Designing a minibinder against Bacteroidota RNA polymerase sigma-70 factor

The target is the RNA polymerase sigma-70 factor from Bacteroidota, or possibly one domain of it: MKAYKELCHLFFHPLYRTAFAFIRSKESAEEIVSDVFIKLWQMRARIAEIDNLRVYLYTVTKNLSLKYITRQYKNPVTSLDAIPFEINVAFGTPEELCISADIVKRIQAAINELPPKCRIILQLVKEDGLRYKEVAAILHISELTVRNQLAIAVKKLGQSLPAYLQSSINNLRLAHK

The starting design is a 78-residue minibinder: MSEEFRRRFRRAFRRVVRRFFRGEGLSPEEFERLFERYWRRVERLFRRGRLKSESDAQIWLFLMDPEELEEEFRELRR

Backbone model:
Amino acid sequence: MKAYKELCHLFFHPLYRTAFAFIRSKESAEEIVSDVFIKLWQMRARIAEIDNLRVYLYTVTKNLSLKYITRQYKNPVTSLDAIPFEINVAFGTPEELCISADIVKRIQAAINELPPKCRIILQLVKEDGLRYKEVAAILHISELTVRNQLAIAVKKLGQSLPAYLQSSINNLRLAHK
Amino acid sequence: MSEEFRRRFRRAFRRVVRRFFRGEGLSPEEFERLFERYWRRVERLFRRGRLKSESDAQIWLFLMDPEELEEEFRELRR
């Protein structure tokens, strides 16, 4: 009971953010996360048997989100490329992180120009802190695809920045790929 | 560069470490060694005119490859 409540508190916002990225409906995203926690409660005696609970919870969230989309469109969704993901990168408050509003606007505009698959992968890695192999498992894609999509994102975001800063970004490992 | 800037960058860096290294926990000594490596990179980039503001440093941190961070962390434990 105590451990279950702690898991719900820990995972509510990350799973909600994931569901919302897929379906873009606050109410439906809340219902999806609620259903994930119901499934978790039903298997609570066997939680320790799950190899990676984080991957499990995100995978269930993704699958329920896809099921919702399929129901909405009356057609199976078979590719991540068909999903119009929308994400917002959280830099914290401007006061807390001292990031200029102009640079935030440039980054967000560059994110909006990314291919949809890049956007969800960027969120899962940068916002949720998931490892590349975990993202690959959740989205049912290769680790190479995850790395390539992040490289596309880093290059695109770097190109939206002033020239003096681009050289600092170009020396980053992801930008070389 | 100001002590206030170093403190804010340290807080941002700690969030990245906690986010990526869930449950592994760095000792205070391990965290400080890792932070000093990245802070010295930030200092060099400022000296060379490649970063001109705290905002630039925060963006640089955001775009950093978290697997590179993991590799450096593992080197500290060895």
């Amino acid at each position: 009971m105590k451990a279950y409540k702690e898991l719900c508190h820990l995972f509510f916002h990350p799973l909600y953010r994931t569901a919302f990225a897929f379906i873009r409906s606050k109410e439906s995203a809340e219902e999806i996360v609620s259903d994930v926690f119901i499934k978790l409660w039903q298997m609570r005696a066997r939680i320790a048997e799950i190899d990676n609970l984080r991957v499990y919870l995100y995978t269930v969230t993704k699958n329920l989100s896809l099921k919702y989309i399929t129901r909405q469109y009356k057609n199976p969704v078979t590719s991540l490329d068909a999903i119009p993901f929308e994400i917002n990168v959280a830099f914290g408050t401007p006061e807390e992180l001292c990031i200029s509003a102009d640079i935030v606007k440039r980054i967000q505009a560059a994110i909006n120009e990314l291919p949809p698959k890049c956007r969800i992968i960027l969120q899962l890695v940068k916002e949720d802190g998931l490892r590349y192999k975990e993202v690959a498992a959740i989205l049912h894609i290769s680790e190479l695809t995850v790395r390539n999509q992040l490289a596309i994102a880093v290059k695109k975001l770097g190109q939206s920045l002033p020239a003096y800063l681009q050289s600092s970004i170009n020396n980053l490992r992801l930008a070389h790929k | 560069m100001s002590e206030e800037f170093r403190r804010r960058f340290r807080r941002a860096f700690r969030r990245v470490v906690r986010r990526f290294f869930r449950g592994e926990g760095l000792s205070p000594e391990e965290f400080e060694r890792l932070f000093e490596r990245y802070w010295r990179r930030v200092e060099r980039l400022f000296r060379r005119g490649r970063l001109k503001s705290e905002s630039d440093a925060q963006i640089w941190l955001f775009l950093m490859d978290p697997e590179e961070l993991e590799e450096e962390f593992r080197e500290l434990r060895r």

Every structure described here, and every gain, loss or tie in binding, is computed rather than measured.

1. Basically, F20Y with F62W pushes predicted binding upward from the starting design. On binder helix 3, F62 lies against target V89, F91 and K126. The larger tryptophan keeps those neighbours, reaches target L122 and L157, and hydrogen bonds to E127, which a phenyl ring cannot do. On helix 1, the new tyrosine bonds to the backbone of target V125. Either mutation could be responsible, and both are carried forward in the template, the design on which further mutants are built.

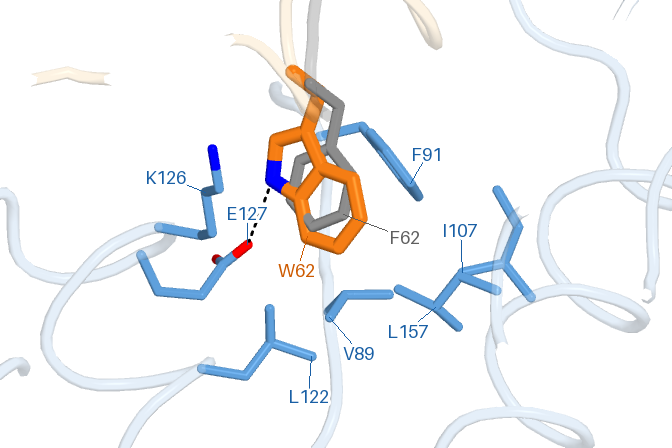
F62W among target V89, F91, L122, K126, E127 and L157, with the old side chain gray, the new one orange and target residues blue. The close-ups each come from a single predicted structure, whose polar contacts are dashed; the text goes by what most predictions agree on, which may be fewer bonds.

2. The K52P, S55T, W62F, M64I mutant shows far poorer predicted binding than the template. Returning position 62 to phenylalanine gives up target L122 and the bond to E127. In the loop before helix 3, residue 52 trades target Y164 for L172, and nearby binder D56 loses its hydrogen bond to Y164. Binder T55 and I64 preserve the existing backbone bonds, so the losses around 52 and 62 look the likelier causes.

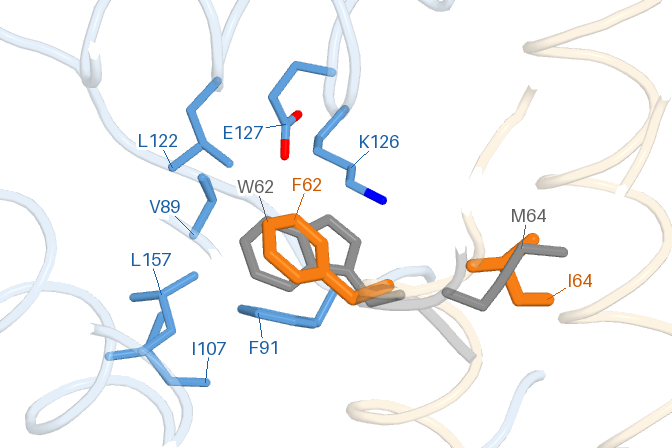
W62F and M64I, shown with target V89, F91, L122, K126 and E127.

3. With L63F and E70R, the modelled association with the target seems to hold at about the template's level. On helix 3, L63 touches target I169, while phenylalanine also reaches V154, L157, G158 and L161. On helix 4, E70R replaces a salt bridge to target R131 with like charges side by side, but bonds to the backbone of target G129. Gains and losses may cancel, and neither mutation is kept.

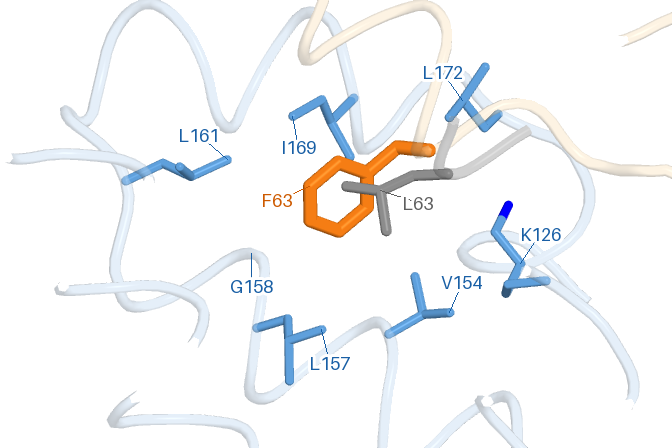
L63F beside target V154, L157, G158, L161 and I169.

4. With R8G, F21M, D56W and E70A, the binder is expected to bind much less tightly than the template. On helix 3, tryptophan at 56 spreads over target L165, S168, I169 and L172 but forfeits the aspartate's hydrogen bond to Y164. Glycine at 8 leaves target C98 and may loosen helix 1, while alanine at 70 drops the salt bridge to target R131. Binder residue 21 is marginal either way. The binder shifts on the target, and the blame cannot be assigned to one mutation.

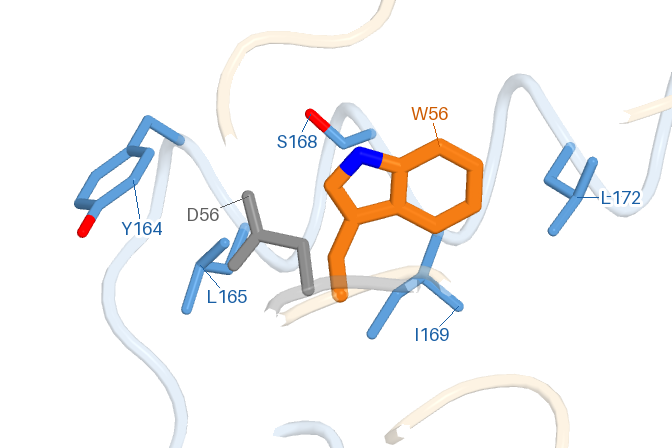
D56W with target Y164, L165, S168, I169 and L172.

5. The effect of R50I, L63F, M64Y and E68D on computed binding, judged against the template, is a reduction. The binder's loop residue R50 hydrogen bonds to target S167 and, through its backbone, to S168; isoleucine merely rests on S168. Binder F63 again covers the hydrophobic patch around target L157, Y64 retains its backbone bond, and residue 68 moves from target R173 to H176. Since mutant 3 tolerates L63F, the lost loop bonds are a reasonable suspect.

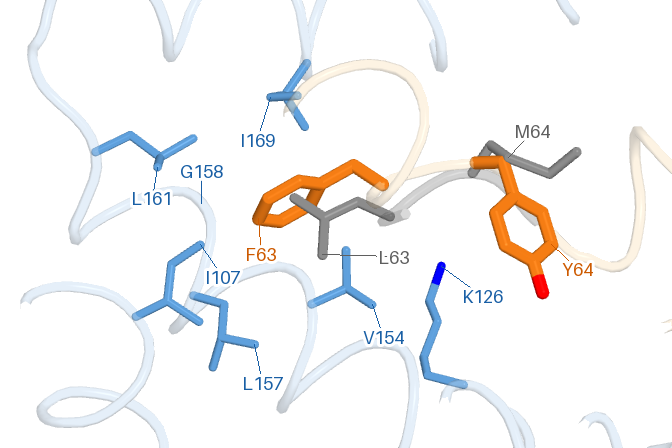
L63F and M64Y near target K126, V154, L157, L161 and I169.

6. If R50N, E54M, Q58F and D65W are tested together, the prediction is that they come out behind the template. D65, in the loop after binder helix 3, hydrogen bonds to target Y132 and pairs with R173. Tryptophan cannot supply that charge and turns to target K126 instead. Binder N50 swaps its bond to target S167 for one to the Y164 backbone, and M54 leaves target C98. New packing of binder F58 on target F91 and L97 apparently does not cover the losses.

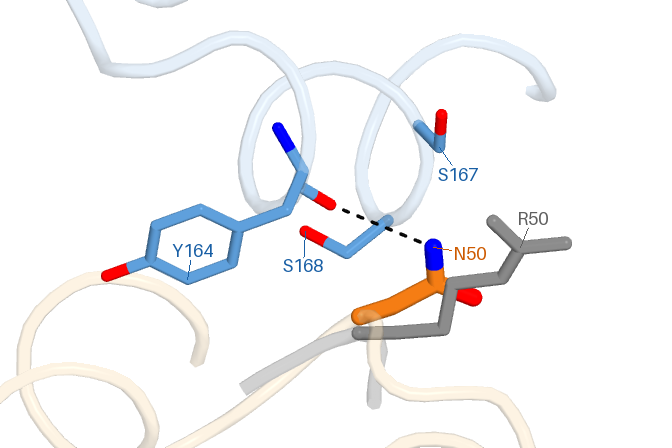
R50N alongside target Y164, S167 and S168.

7. Basically, the combination of Y20F, F21R, S55L and W60I pushes predicted binding far below the template's. The binder settles differently, and neither residue 20 nor 21 holds a steady contact, so the tyrosine's links to target V125, G129 and R131 are gone. On helix 3, L55 lies on target F91 and S100 without the old backbone bond to C98. Binder I60 actually touches more of the target than tryptophan does, adding L165 and I169, a reminder that more neighbours need not mean a better design.

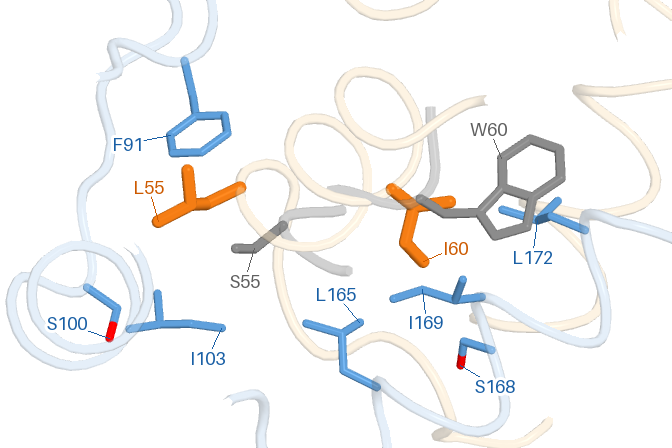
S55L and W60I with target F91, S100, L165, S168, I169 and L172.

8. The R50M, L63Y mutant shows much poorer computed binding than the template. Methionine stays against target S167 but cannot make the arginine's hydrogen bond to it. Tyrosine at 63 occupies the same patch as phenylalanine and bonds to the backbone of target L157 and G158. That looks attractive, but burying a hydroxyl among hydrophobic side chains may cost more in lost hydration than those bonds repay.

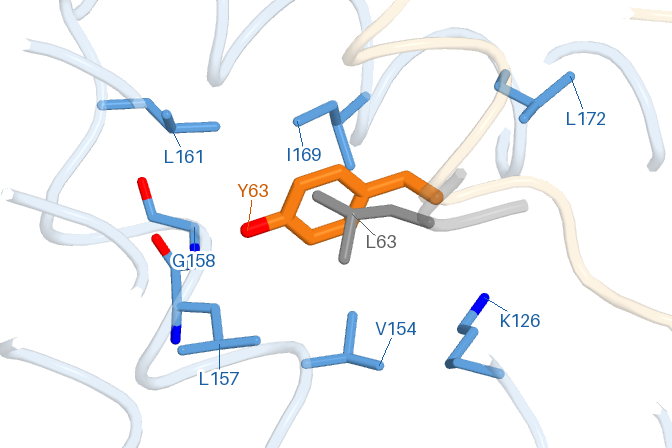
L63Y among target V154, L157, G158, L161 and I169.

9. With L63Y and E68D, the modelled association seems to deteriorate sharply relative to the template. On helix 4, the shorter aspartate stays on target R173 and even gains a salt bridge to it. Binder Y63 again bonds to the backbone of target L157 and G158, while binder I59 loses touch with target I107. L63Y now accompanies a large drop with different partners, which points toward the tyrosine, although its own contacts show no obvious defect.

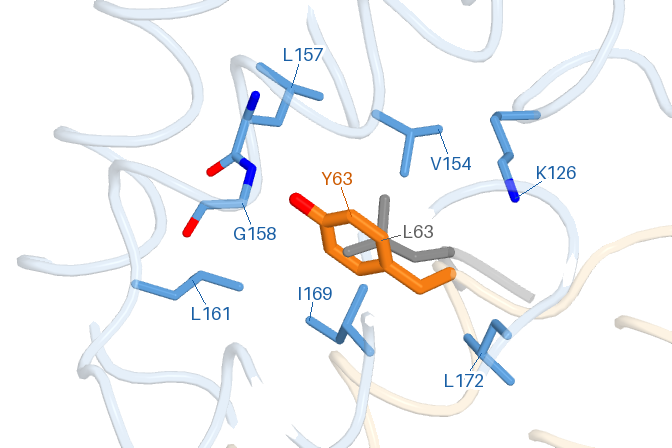
L63Y shown with target K126, L157, G158, L161 and I169.

10. With E54Y, L63Y, D65Y and E68W, the binder is expected to bind far less tightly than the template. Binder Y54 remains on target C98, and W68 leaves target R173 for L172 and H176. Two earlier suspects also recur: tyrosine at 63 enters the hydrophobic patch, and an aromatic ring at 65 abandons target Y132 and R173 for K126. Their separate costs cannot be read from this mutant.

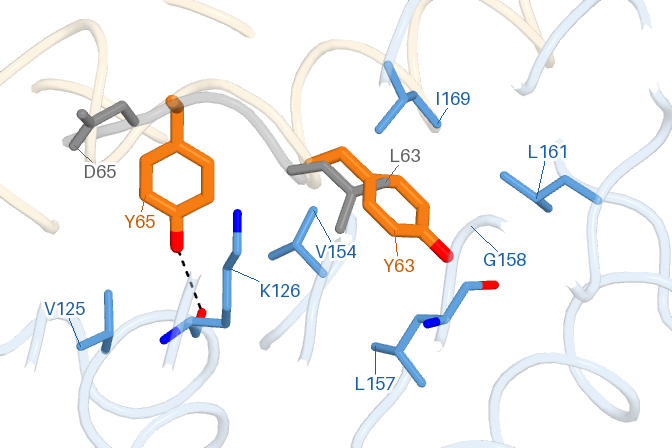
L63Y and D65Y with target V125, K126, V154, L157 and I169.

11. The predicted effect of Y20D, D56I, M64L and P66E on binding, judged against the template, is a large reduction. The mutant cannot be placed reliably on the target, so only the old contacts offer clues. Y20D removes the ring lying on target G129, D56I removes the hydrogen-bonding partner of target Y164, and P66E puts a charge where proline meets target Y132. Binder M64 bonds to target K126 through its backbone, so leucine there is plausibly the mildest change.

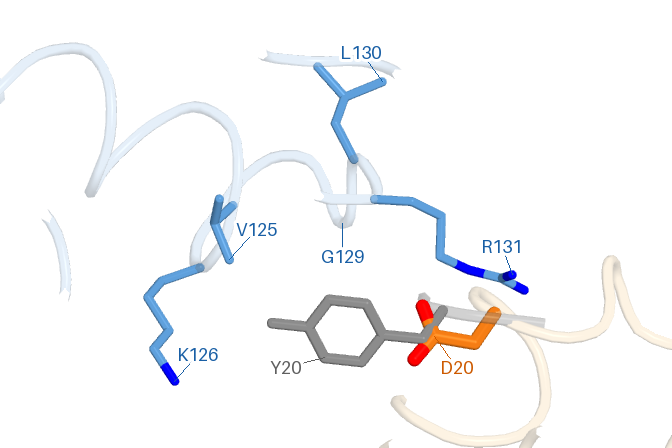
Y20D laid onto the template's pose, with target V125, G129 and R131.

12. If F21A, R50E, K52Y and W60E are tested together, they are predicted to finish far behind the template. Again, no trustworthy arrangement of the complex emerges. In the template, binder R50, K52 and W60 all engage one stretch of the target, at Y164, S167, S168 and L172, whereas binder F21 only grazes target R131. Reversing the charge at 50 and replacing the broad ring at 60 with a carboxylate could undo that side of the interface.

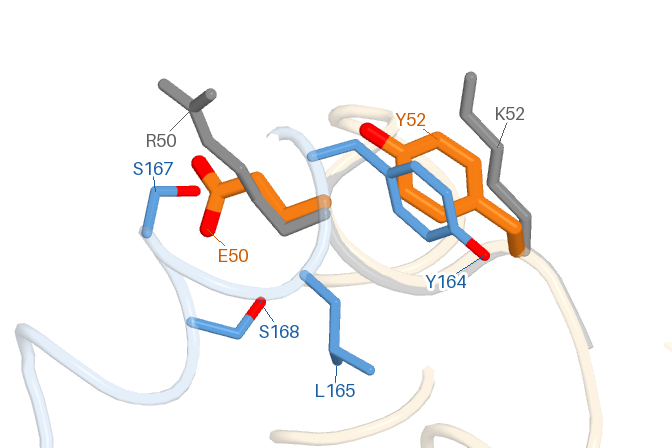
R50E and K52Y superimposed on the template's pose, beside target Y164, L165, S167 and S168.

13. Basically, K52R with I59S sends computed binding steeply downward from the template, and leaves the binder's position uncertain. K52R conserves a long, positive side chain at a site next to target Y164. I59S is more drastic, putting a small polar group in the middle of helix 3, where isoleucine nestles against target I99, I103 and I107. Loss of that hydrophobic anchor is the more probable explanation.

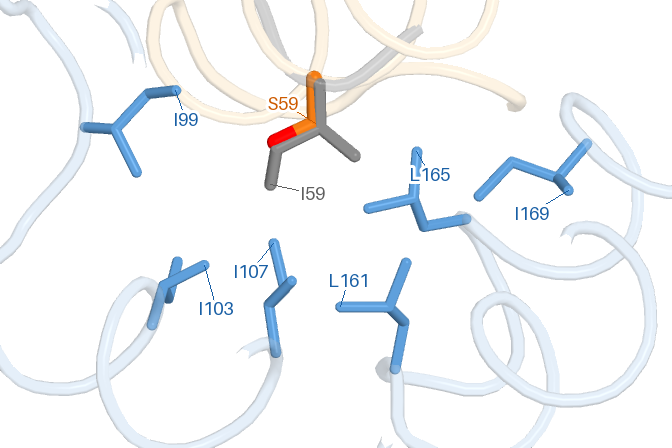
I59S laid onto the template's pose, among target I99, I103, I107 and L165.

14. The L45F, G49S, D56E, D65N mutant shows far poorer modelled binding than the template, and it sits differently on the target. Glutamate at 56 keeps the charge but bonds to target S168 instead of Y164. Asparagine at 65 keeps the shape but loses the salt bridge to target R173 and only brushes Y132. On helix 2, residue 45 moves from target S168 to N171, L172 and A175, while binder S49 makes no lasting contact. Both the length and the charge of these aspartates may matter.

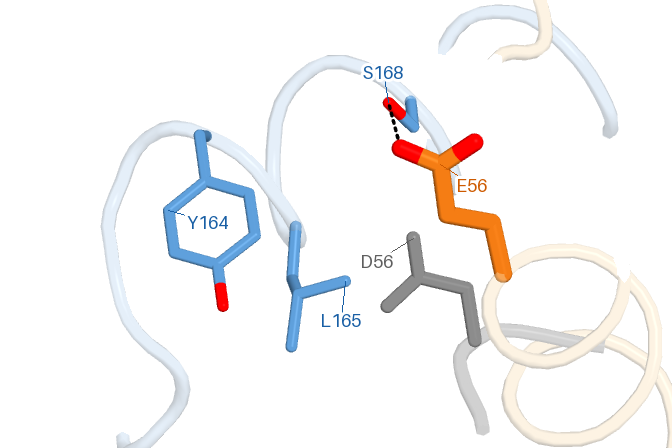
D56E next to target Y164, L165 and S168.

15. With D56M and E70D, the predicted association seems to deteriorate greatly compared with the template. Aspartate at 70 preserves the salt bridge to target R131, which directs suspicion to position 56. Methionine there lies against target L165, S168 and I169 but offers no bond to Y164, and binder K52 loses that tyrosine too. Together with the tryptophan, isoleucine and glutamate mutants, this suggests a specific need for aspartate.

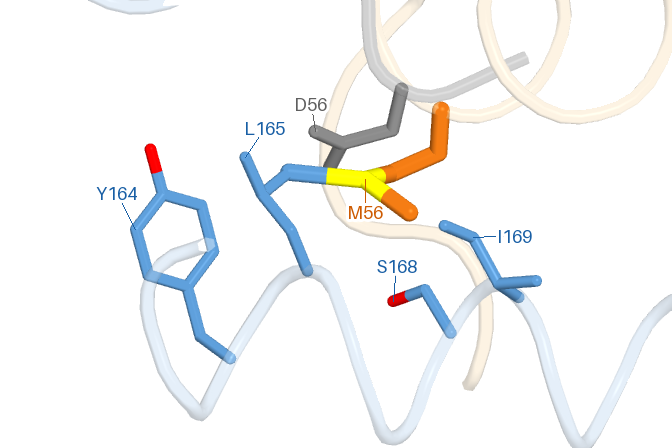
D56M with target Y164, L165, S168 and I169.

16. With F21R, K52P, W60I and W62F, the binder is expected to hold the target much less tightly than the template does. Binder residue 21 still only skims target R131, and P52 stays on target Y164. The clearer changes are on helix 3, where I60 loses target S168, and F62 leaves target V89, L122, E127 and L157 while picking up F85 and A90. The smaller side chains probably fill the two tryptophan sites less well.

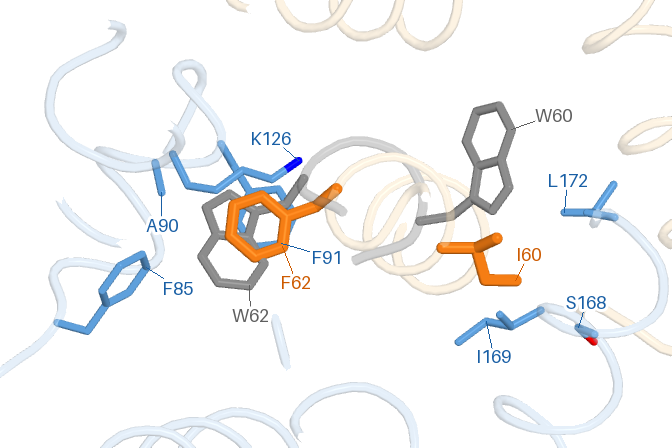
W62F and W60I with target F85, A90, F91, K126, S168 and L172.

17. The effect of K52R, E54Y, S55V and E70R on predicted binding, judged against the template, is an improvement, and all four are kept. Binder R52 maintains the contact with target Y164. At the start of helix 3, residues 54 and 55 leave target C98 and I99: both now lie on target E96, and the valine also meets S100. Removing the binder's glutamate may ease the approach to acidic E96. Nearby, binder Q58 moves from target I99 to F91. As in mutant 3, binder R70 exchanges the salt bridge to target R131 for a bond to the G129 backbone. None of these mutations is tried alone, so the credit belongs to the set.

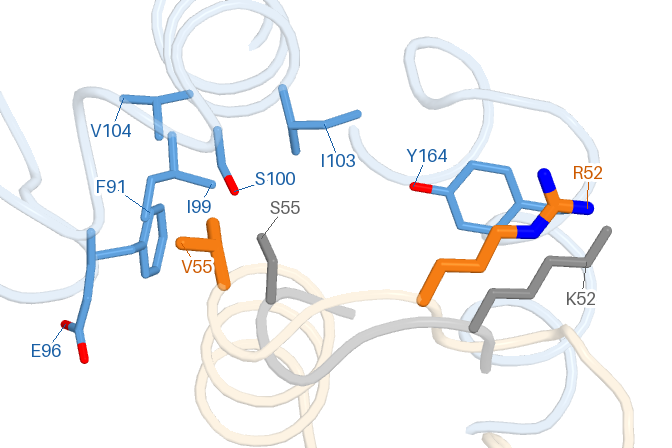
S55V and K52R with target F91, E96, I99, S100 and Y164.

The best design overall is mutant 17, which carries F20Y, K52R, E54Y, S55V, F62W and E70R. It is predicted to bind better than the starting design, with a confidently modelled interface.

Its sequence is: MSEEFRRRFRRAFRRVVRRYFRGEGLSPEEFERLFERYWRRVERLFRRGRLRSYVDAQIWLWLMDPEELREEFRELRR

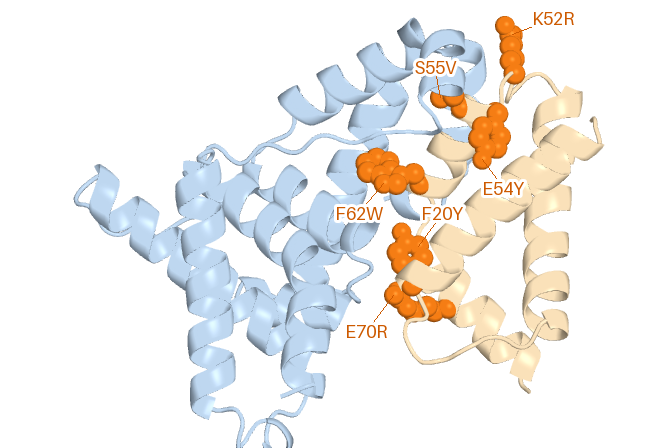
The whole final complex, with the target pale blue, the binder pale orange and the side chains that differ from the start as orange spheres.

The predictions favor a binder whose helix 3 presents a hydrophobic face: isoleucine at 59 against target F91 and I107, tryptophan at 60 against target S168, I169 and L172, and leucine at 63 against target L157 and I169. At 62 they favor tryptophan, which combines broad packing with a hydrogen bond to target E127.

Around that core, they favor specific polar partners: aspartate at 56 for target Y164, aspartate at 65 for target Y132 and R173, and arginine at 50 for target S167. Binder R19, R22 and R70 bond to the target backbone between K126 and G129, with binder Y20 resting on G129. Positions 52, 54, 55 and 70 have room for change, with arginine, tyrosine, valine and arginine the preferred combination.

Because every mutant combines mutations, the warnings are inferences. The best supported are against replacing binder D56, D65 or W62, and against tyrosine at 63, where phenylalanine can be tolerated. The predictions also discourage a small polar residue at 59, proline at 52, and giving up binder R50 or W60. Above all, they favor keeping the well-placed polar bonds around the core over trading them for extra hydrophobic bulk.